# Tuning an antibody Fv against a Nudix hydrolase domain

The starting design is an antibody Fv set against a Nudix hydrolase domain-containing protein from the Patescibacteria group. Nothing here is assayed: the structures and all effects on binding are a model's predictions.

Target: MKSHFVCAIIWRISPETSEFEFLVVDYRSTNPKSGQVSELQTKFPGGMNRVPDEPVGVTLQREILEETYLACLPDSIEIWKREIGEHTKYGFLIGTQDCRGELRTEVLNDKGDELSPPRWVPAATLGRELFHGHQGVYLAACRELGIFD

Starting Fv: VH: DVQLQESGPSLVKPSQTLSLTCSVTGDIDILSYQSWIRKFPGNRLEYMGYVDYDGSTYYNPSLKSRISITRDTSKNQYYLDLNSVTTEDTATYYCANTRRGYWGQGTLVTVSA VL: DIVLTQSPATLSVTPGNSVSLSCRASQSVENSLHWYQQKSHESPRLLIKFLRVRVSGIPSRFSGSGSGTDFTLSINSVETEDFGMYFCQQSTFEGFTFGGGTKLEIK

Predicted structure:
Amino acid sequence: MKSHFVCAIIWRISPETSEFEFLVVDYRSTNPKSGQVSELQTKFPGGMNRVPDEPVGVTLQREILEETYLACLPDSIEIWKREIGEHTKYGFLIGTQDCRGELRTEVLNDKGDELSPPRWVPAATLGRELFHGHQGVYLAACRELGIFD
Amino acid sequence: DVQLQESGPSLVKPSQTLSLTCSVTGDIDILSYQSWIRKFPGNRLEYMGYVDYDGSTYYNPSLKSRISITRDTSKNQYYLDLNSVTTEDTATYYCANTRRGYWGQGTLVTVSA
Amino acid sequence: DIVLTQSPATLSVTPGNSVSLSCRASQSVENSLHWYQQKSHESPRLLIKFLRVRVSGIPSRFSGSGSGTDFTLSINSVETEDFGMYFCQQSTFEGFTFGGGTKLEIK
């Protein structure tokens, strides 16, 4: 059964520092059977398709809206792709010039899973705290923006 | 790599429809769009419009009544139709993915009686 | 529509000298300002995207700067291969527009 995961690397040039910044969320999951709570993980916004035939762009817009409250145009750059059997993971780069709305300020809770309000982090230093599973797409985003040239 | 190539007539009579094809080969982003741009004599560039990955379109308001951009995803081809042309539509026409900076070679179309 | 005004219309330079090309927008384009080079009989070539991000393969003598409505393309130590037209381009919700161009020619 075909499935896909998307993550959104939402970027800006900081109005205060003129440095590139990426938008991240902090995530903590709870195992529904054991009750064990994961370590807090800093991640890019994203998620899975909800139905097998969901278009990738629909998944992308929905996950950004739900996790950040931003409404972004489906006008993004695919910077990362990984195929694992019938599952495909995508990373998309999106500038704030293509987004509208105010960032979420409240914590979201869903079945014991906790998602902190989104926050801007300097892109050049984010790798130190970023969830290891997002390191590949993070480096791809930095390359696309010329950050570590 | 991605390659783009324009094809179509080099001469069109006034009041006719200008029809061009853009053929795309290579590894295309799944959420990509394809644009049409033209360069007039005198080196002025005009962005004409695009068709998105889901078939949505954007058209320059100055052309909105005359332009149609469509696609055939099975052939990886993109089409420009510009109705009711005049000599002022004489230009070099490019297909492009401007987000990635991929451009075709351009095709000169002359509108002349 | 957002109007992009480029100046000067023509800029003559001796190779080895540095130049700055100006682009002004009629309203803010935020980070969506890009620079192209076009030589005679060639397609436009993207140099700089999103104000200051150099495209892969573009020499480091090219750089972009500015904010909001006022933008500059700088070329340090111009080389003879740099001749041609230079265009700024914006890509906001208002649509995509190009500036009128600056011709860079050898003095």

Binder residues carry H: or L: for heavy or light chain, numbered sequentially along each; unprefixed residues are the target's.

CDR-H1 lies on a hydrophobic patch around V56 and F92, while CDR-H3 reaches the acidic D75 and E144. The light chain covers W11, I13, F20 and L145 and meets the loop around Q97.

## The light chain at the Q97 loop and S18

The first variant combines L:S32→G and L:F93→W. The serine only grazes Q97, while the phenylalanine rests on L73, D98 and R100. Predicted binding is stronger, and this becomes the running best. The tryptophan adds C72, C99 and a hydrogen bond to the D98 backbone; nearby, L:E30 bonds to the Q97 backbone and L:N31 to T96. The larger ring may fill the site better, and glycine may let CDR-L1 settle, but their contributions can't be separated.

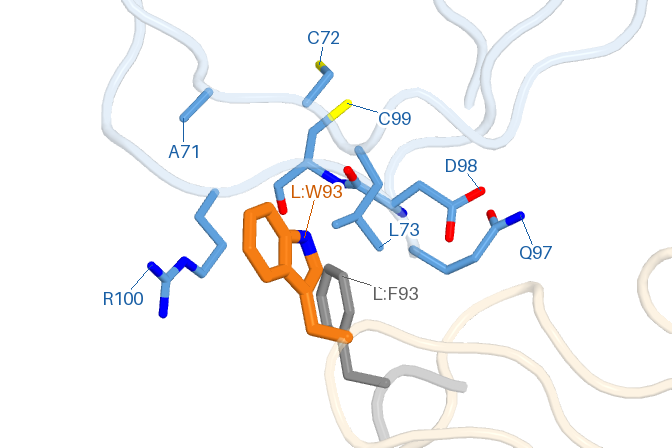
L:F93→W beside C72, L73 and Q97–R100, with the old side chain gray, the new one orange and target residues blue. Throughout, dashed lines are the polar contacts of just the one model drawn; a bond that most other predictions lack is treated as absent in the text.

Next come L:G32→H and L:R52→Y. The glycine sits lightly against Q97; the arginine touches I13 and hydrogen-bonds to the S18 backbone. The pair makes predicted binding much weaker and is dropped. No reliable pose emerges, so crowding near Q97 and loss of the S18 bond are only guesses.

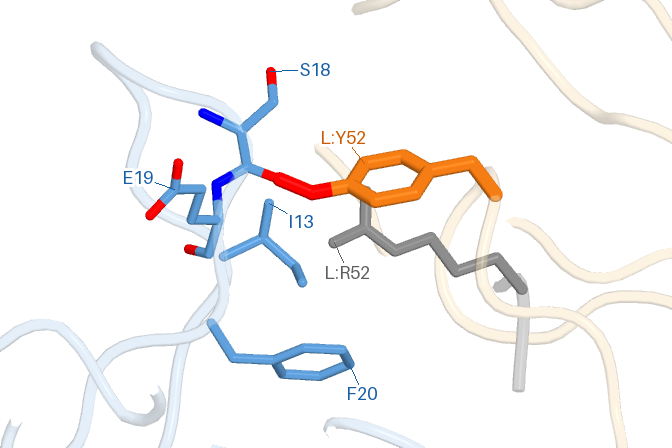
L:R52→Y with I13, S18, E19 and F20.

## The heavy chain around D75 and F92, and CDR-L2

H:R99→K changes an arginine that salt-bridges D75 and contacts S76, bonding to its backbone. The model predicts stronger binding, so lysine joins the running best. It keeps the D75 salt bridge, adds one to D98, bonds to the D75 backbone and leans on I77. Its compact charged tip probably fits between the aspartates better than arginine's broad, flat group.

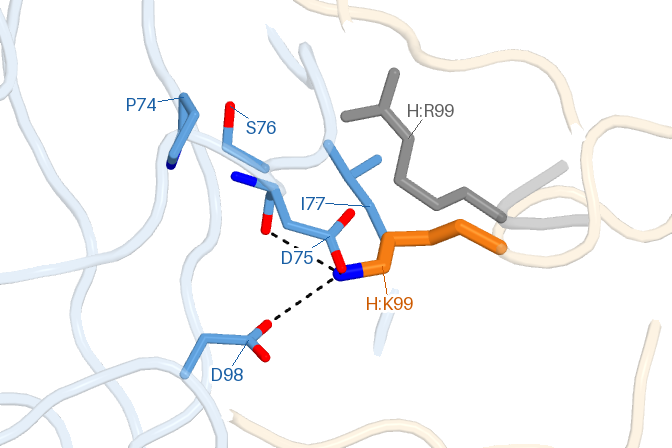
H:R99→K among P74, D75, S76, I77 and D98.

H:L31→M and L:R52→P replace a leucine nestled against V56, G57 and F92, and the arginine bonded to S18. Predicted binding comes out much weaker, and neither is kept. Methionine touches G57 and L60 but leaves V56 and F92, while proline merely brushes F20. The H:D29 bond to E78 and the L:N31 bond to T96 also go. Poorer hydrophobic fit or a distorted CDR-L2 could be responsible.

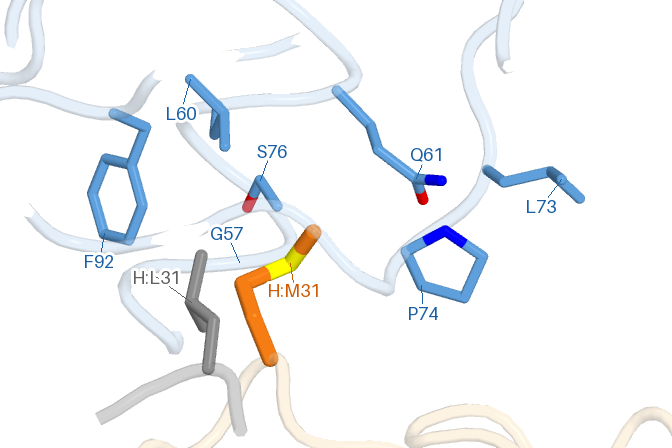
H:L31→M near G57, L60, S76 and F92.

L:V53→D acts alone on a valine packed against F20 and L145. Much weaker binding is predicted, and valine stays. The complex can't be placed with confidence. Plausibly, burying a carboxylate against nonpolar side chains, close to the acidic E144, costs too much.

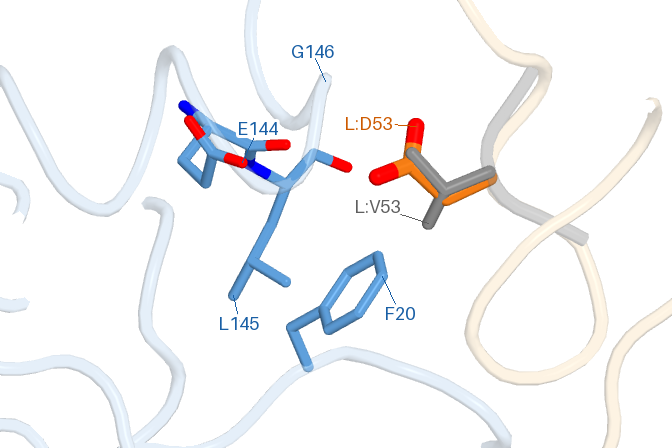
L:V53→D with F20, E144, L145 and G146.

## CDR-L1 and the arginines facing E144 and S18

L:E30→D comes with L:G32→S, which restores the starting serine. The glutamate lies on Q97 and hydrogen-bonds to its backbone and to T96; the glycine hardly meets Q97. Predicted binding is much weaker, so both are discarded. Aspartate and serine each just skim Q97, and L:N31 loses its T96 bond. The shorter acid may fall short of its partners, or serine may unsettle the loop.

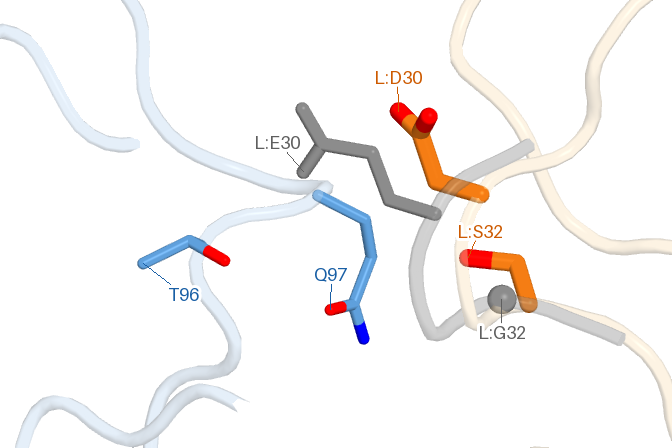
L:E30→D and L:G32→S opposite T96 and Q97.

H:R100→N and L:R52→Q remove positive charges. The heavy-chain arginine salt-bridges E144 and bonds to the E78 backbone, and the light-chain one bonds to S18. The result is much weaker predicted binding, leaving the running best as it is. Asparagine finds no steady partner, and glutamine only rests on I13. Reach and charge likely matter on this acidic surface, though neither change is isolated.

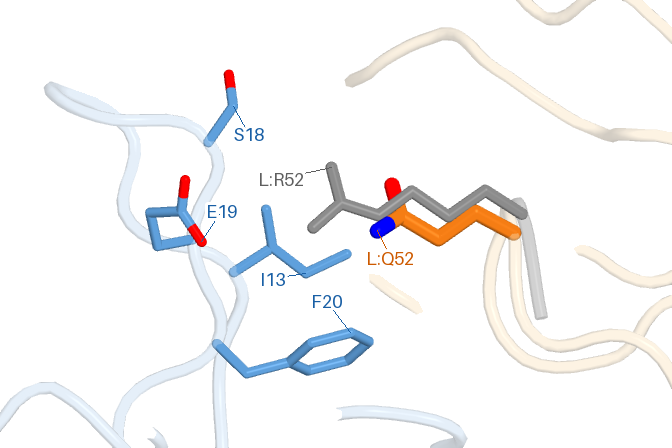
L:R52→Q next to I13, S18, E19 and F20.

## The heavy chain along P74–E78

H:Y33→A and H:D52→A trim a tyrosine lying on D75 and an aspartate at the edge of P74. Predicted binding grows stronger, and both alanines are carried forward. H:A33 still touches D75 and now bonds to it through its own backbone, while H:A52 packs against P74. H:L31 gains L60 and backbone hydrogen bonds with S76. H:I30 loses its bond to E78, but the like-charge encounter between H:D29 and E78 disappears too. Less bulk and less negative charge probably let the loops sit closer, with credit belonging to the pair.

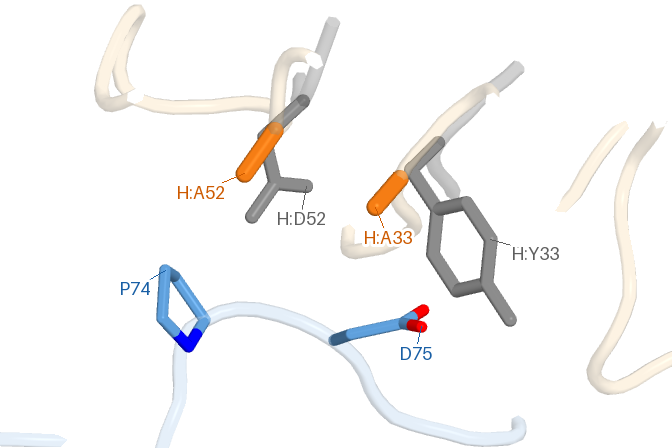
H:Y33→A and H:D52→A facing P74 and D75.

The next variant has H:D29→E and H:L31→V. The aspartate touches E78 and bonds to its backbone; the leucine covers V56, G57, L60 and F92. Predicted binding is about the same, and neither is adopted. Glutamate reproduces the E78 contacts, and valine gives up L60 but holds the rest, including the backbone bonds with S76. Keeping V56 and F92 covered may be what distinguishes this from the methionine variant, although that one also altered CDR-L2.

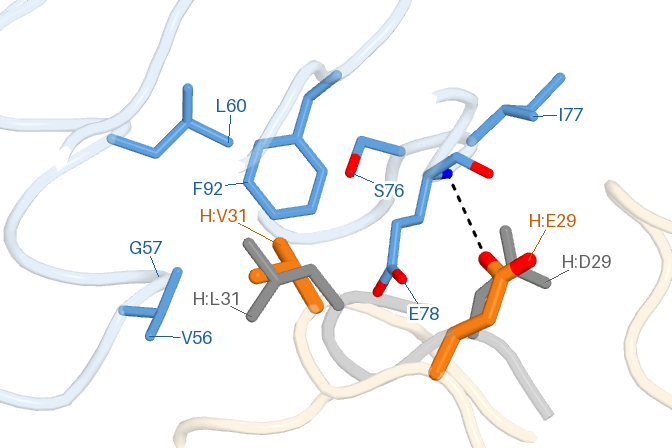
H:L31→V and H:D29→E with V56, G57, L60, S76, E78 and F92.

## CDR-H1 and the light-chain loops facing Q97

L:G32→Y puts an aromatic ring where glycine scarcely touches Q97. Predicted binding turns much weaker, so glycine remains. The tyrosine packs on Q97 and bonds to T96 and the Q97 backbone, while L:E30 loses its hold on Q97. The new contacts may come at the price of crowding the loop. That would fit the histidine and serine variants, although only tyrosine is tested alone.

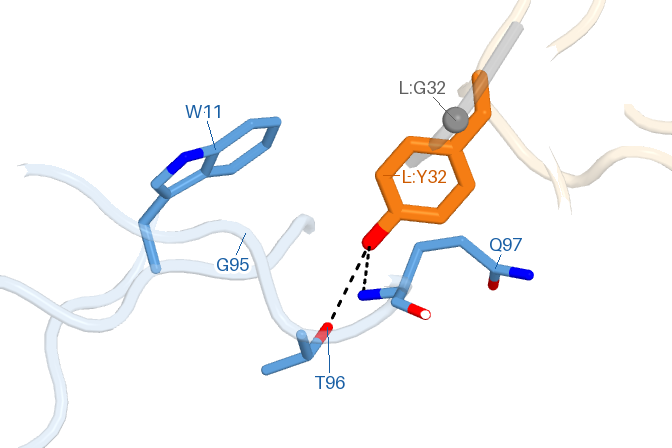
L:G32→Y beside W11, G95, T96 and Q97.

H:I30→L reshapes a side chain that sits on V56, Y90 and F92. Predicted binding hardly moves, and the running best keeps isoleucine. Leucine retains V56 and Y90 but not F92, suggesting that exact fit matters little here.

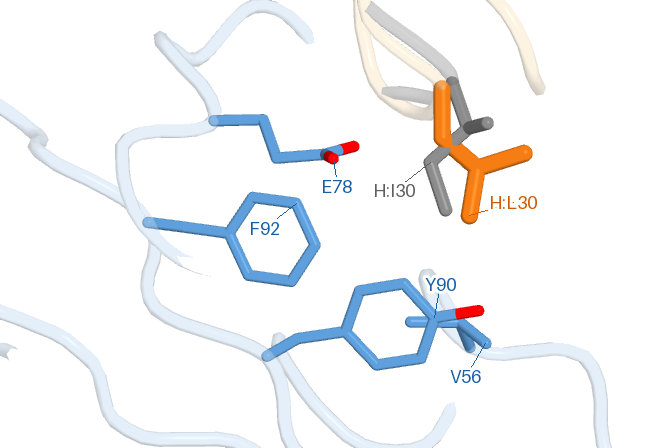
H:I30→L with V56, E78, Y90 and F92.

L:N31→T is paired with L:T92→L. The asparagine touches W11 and R12 and bonds to T96, Q97 and the I13 backbone; the threonine grazes L73 and Q97. The pair leaves predicted binding essentially unchanged and is not retained. L:T31 packs on W11 and I13 and keeps the Q97 bond, while L:L92 and L:F50 settle onto Q97 and L:E30 leaves it. Added packing may offset the lost hydrogen bonds.

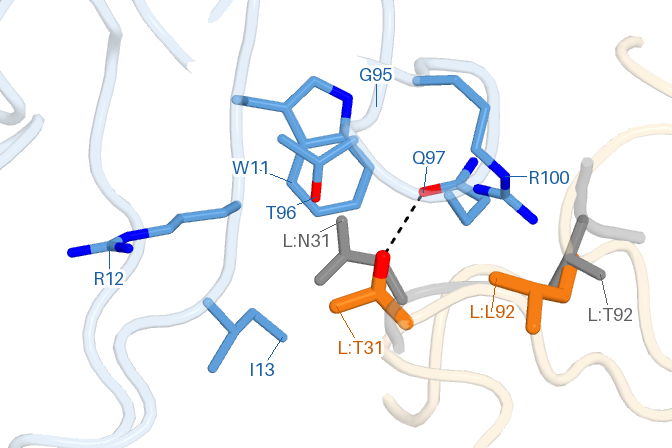
L:N31→T and L:T92→L near W11, I13, T96, Q97 and R100.

H:I30→E brings a charge to the isoleucine's spot on V56, Y90 and F92. Binding is predicted to stay about level, and isoleucine stays. Glutamate makes no steady contact, and the contacts don't explain why that loss is tolerated. Perhaps the position is exposed enough for a charge to turn toward water.

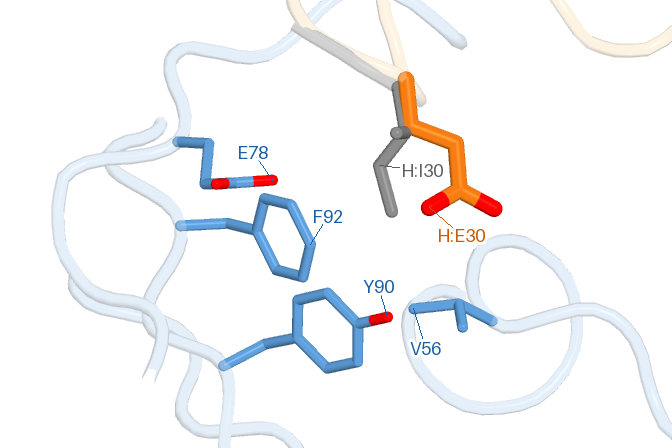
H:I30→E with V56, E78, Y90 and F92.

L:E30→Q neutralizes the glutamate that packs on Q97 and bonds to its backbone and to T96. There is no clear shift in predicted binding, so the running best stands. Glutamine loses the backbone bond but keeps the other contacts, implying that the charge is dispensable.

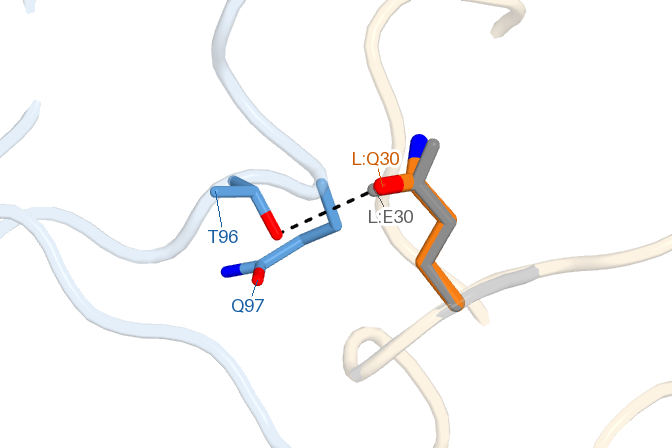
L:E30→Q opposite T96 and Q97.

L:E30→N changes that same glutamate, together with L:S91→K at a serine that skims Q97 and D98. Predicted binding is again similar, and neither is taken up. Asparagine bonds to T96 and touches Q97, and lysine salt-bridges D98, which H:K99 already engages in the running best. Asparagine is as short as aspartate, so length alone is unlikely to explain the earlier aspartate variant, unless lysine compensates here.

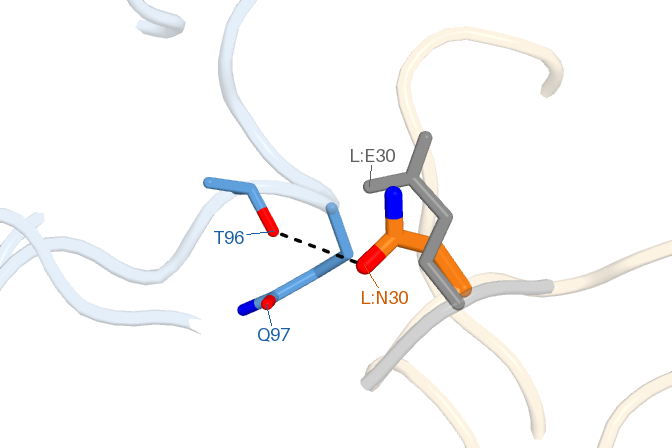
L:E30→N opposite T96 and Q97.

## What this target wants

The best design overall carries H:Y33→A, H:D52→A, H:R99→K, L:S32→G and L:F93→W. Its predicted binding is much stronger than the starting design's, and its interface is modelled with confidence.

Final Fv: VH: DVQLQESGPSLVKPSQTLSLTCSVTGDIDILSAQSWIRKFPGNRLEYMGYVAYDGSTYYNPSLKSRISITRDTSKNQYYLDLNSVTTEDTATYYCANTKRGYWGQGTLVTVSA VL: DIVLTQSPATLSVTPGNSVSLSCRASQSVENGLHWYQQKSHESPRLLIKFLRVRVSGIPSRFSGSGSGTDFTLSINSVETEDFGMYFCQQSTWEGFTFGGGTKLEIK

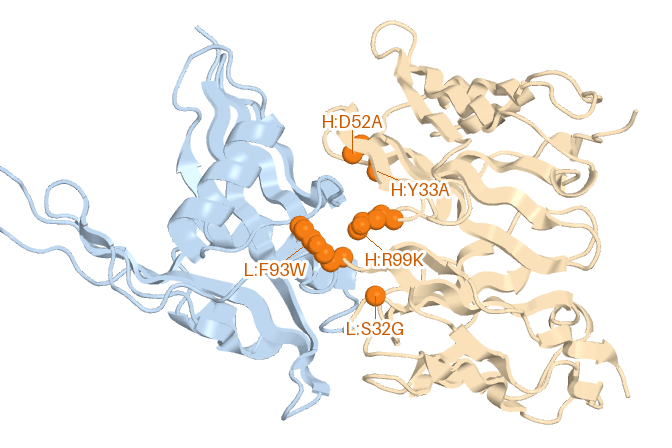
The final complex, with the target pale blue, the binder pale orange and side chains that differ from the start as orange spheres.

The predictions favor positive charge toward the target's acids: lysine at H:99 between D75 and D98, and probably arginine at H:100 facing E144. They favor nonpolar side chains on the hydrophobic patches, with valine at L:53 against F20 and L145, and leucine or valine at H:31 against V56 and F92. Tryptophan at L:93, spanning C72, L73 and D98–R100, appears to suit its broad site.

Small residues are favored at close approaches: alanines at H:33 and H:52 together, by P74 and D75, and glycine at L:32, by Q97. L:30 accepts glutamate or an amide that bonds to T96, and H:30 tolerates even a charge.

The clearest things to avoid are aspartate at L:53 and bulk at L:32, even when it adds contacts. Arginine at L:52, bonded to S18, is prudent to keep, since every variant replacing it has much weaker predicted binding, though each also carries another change.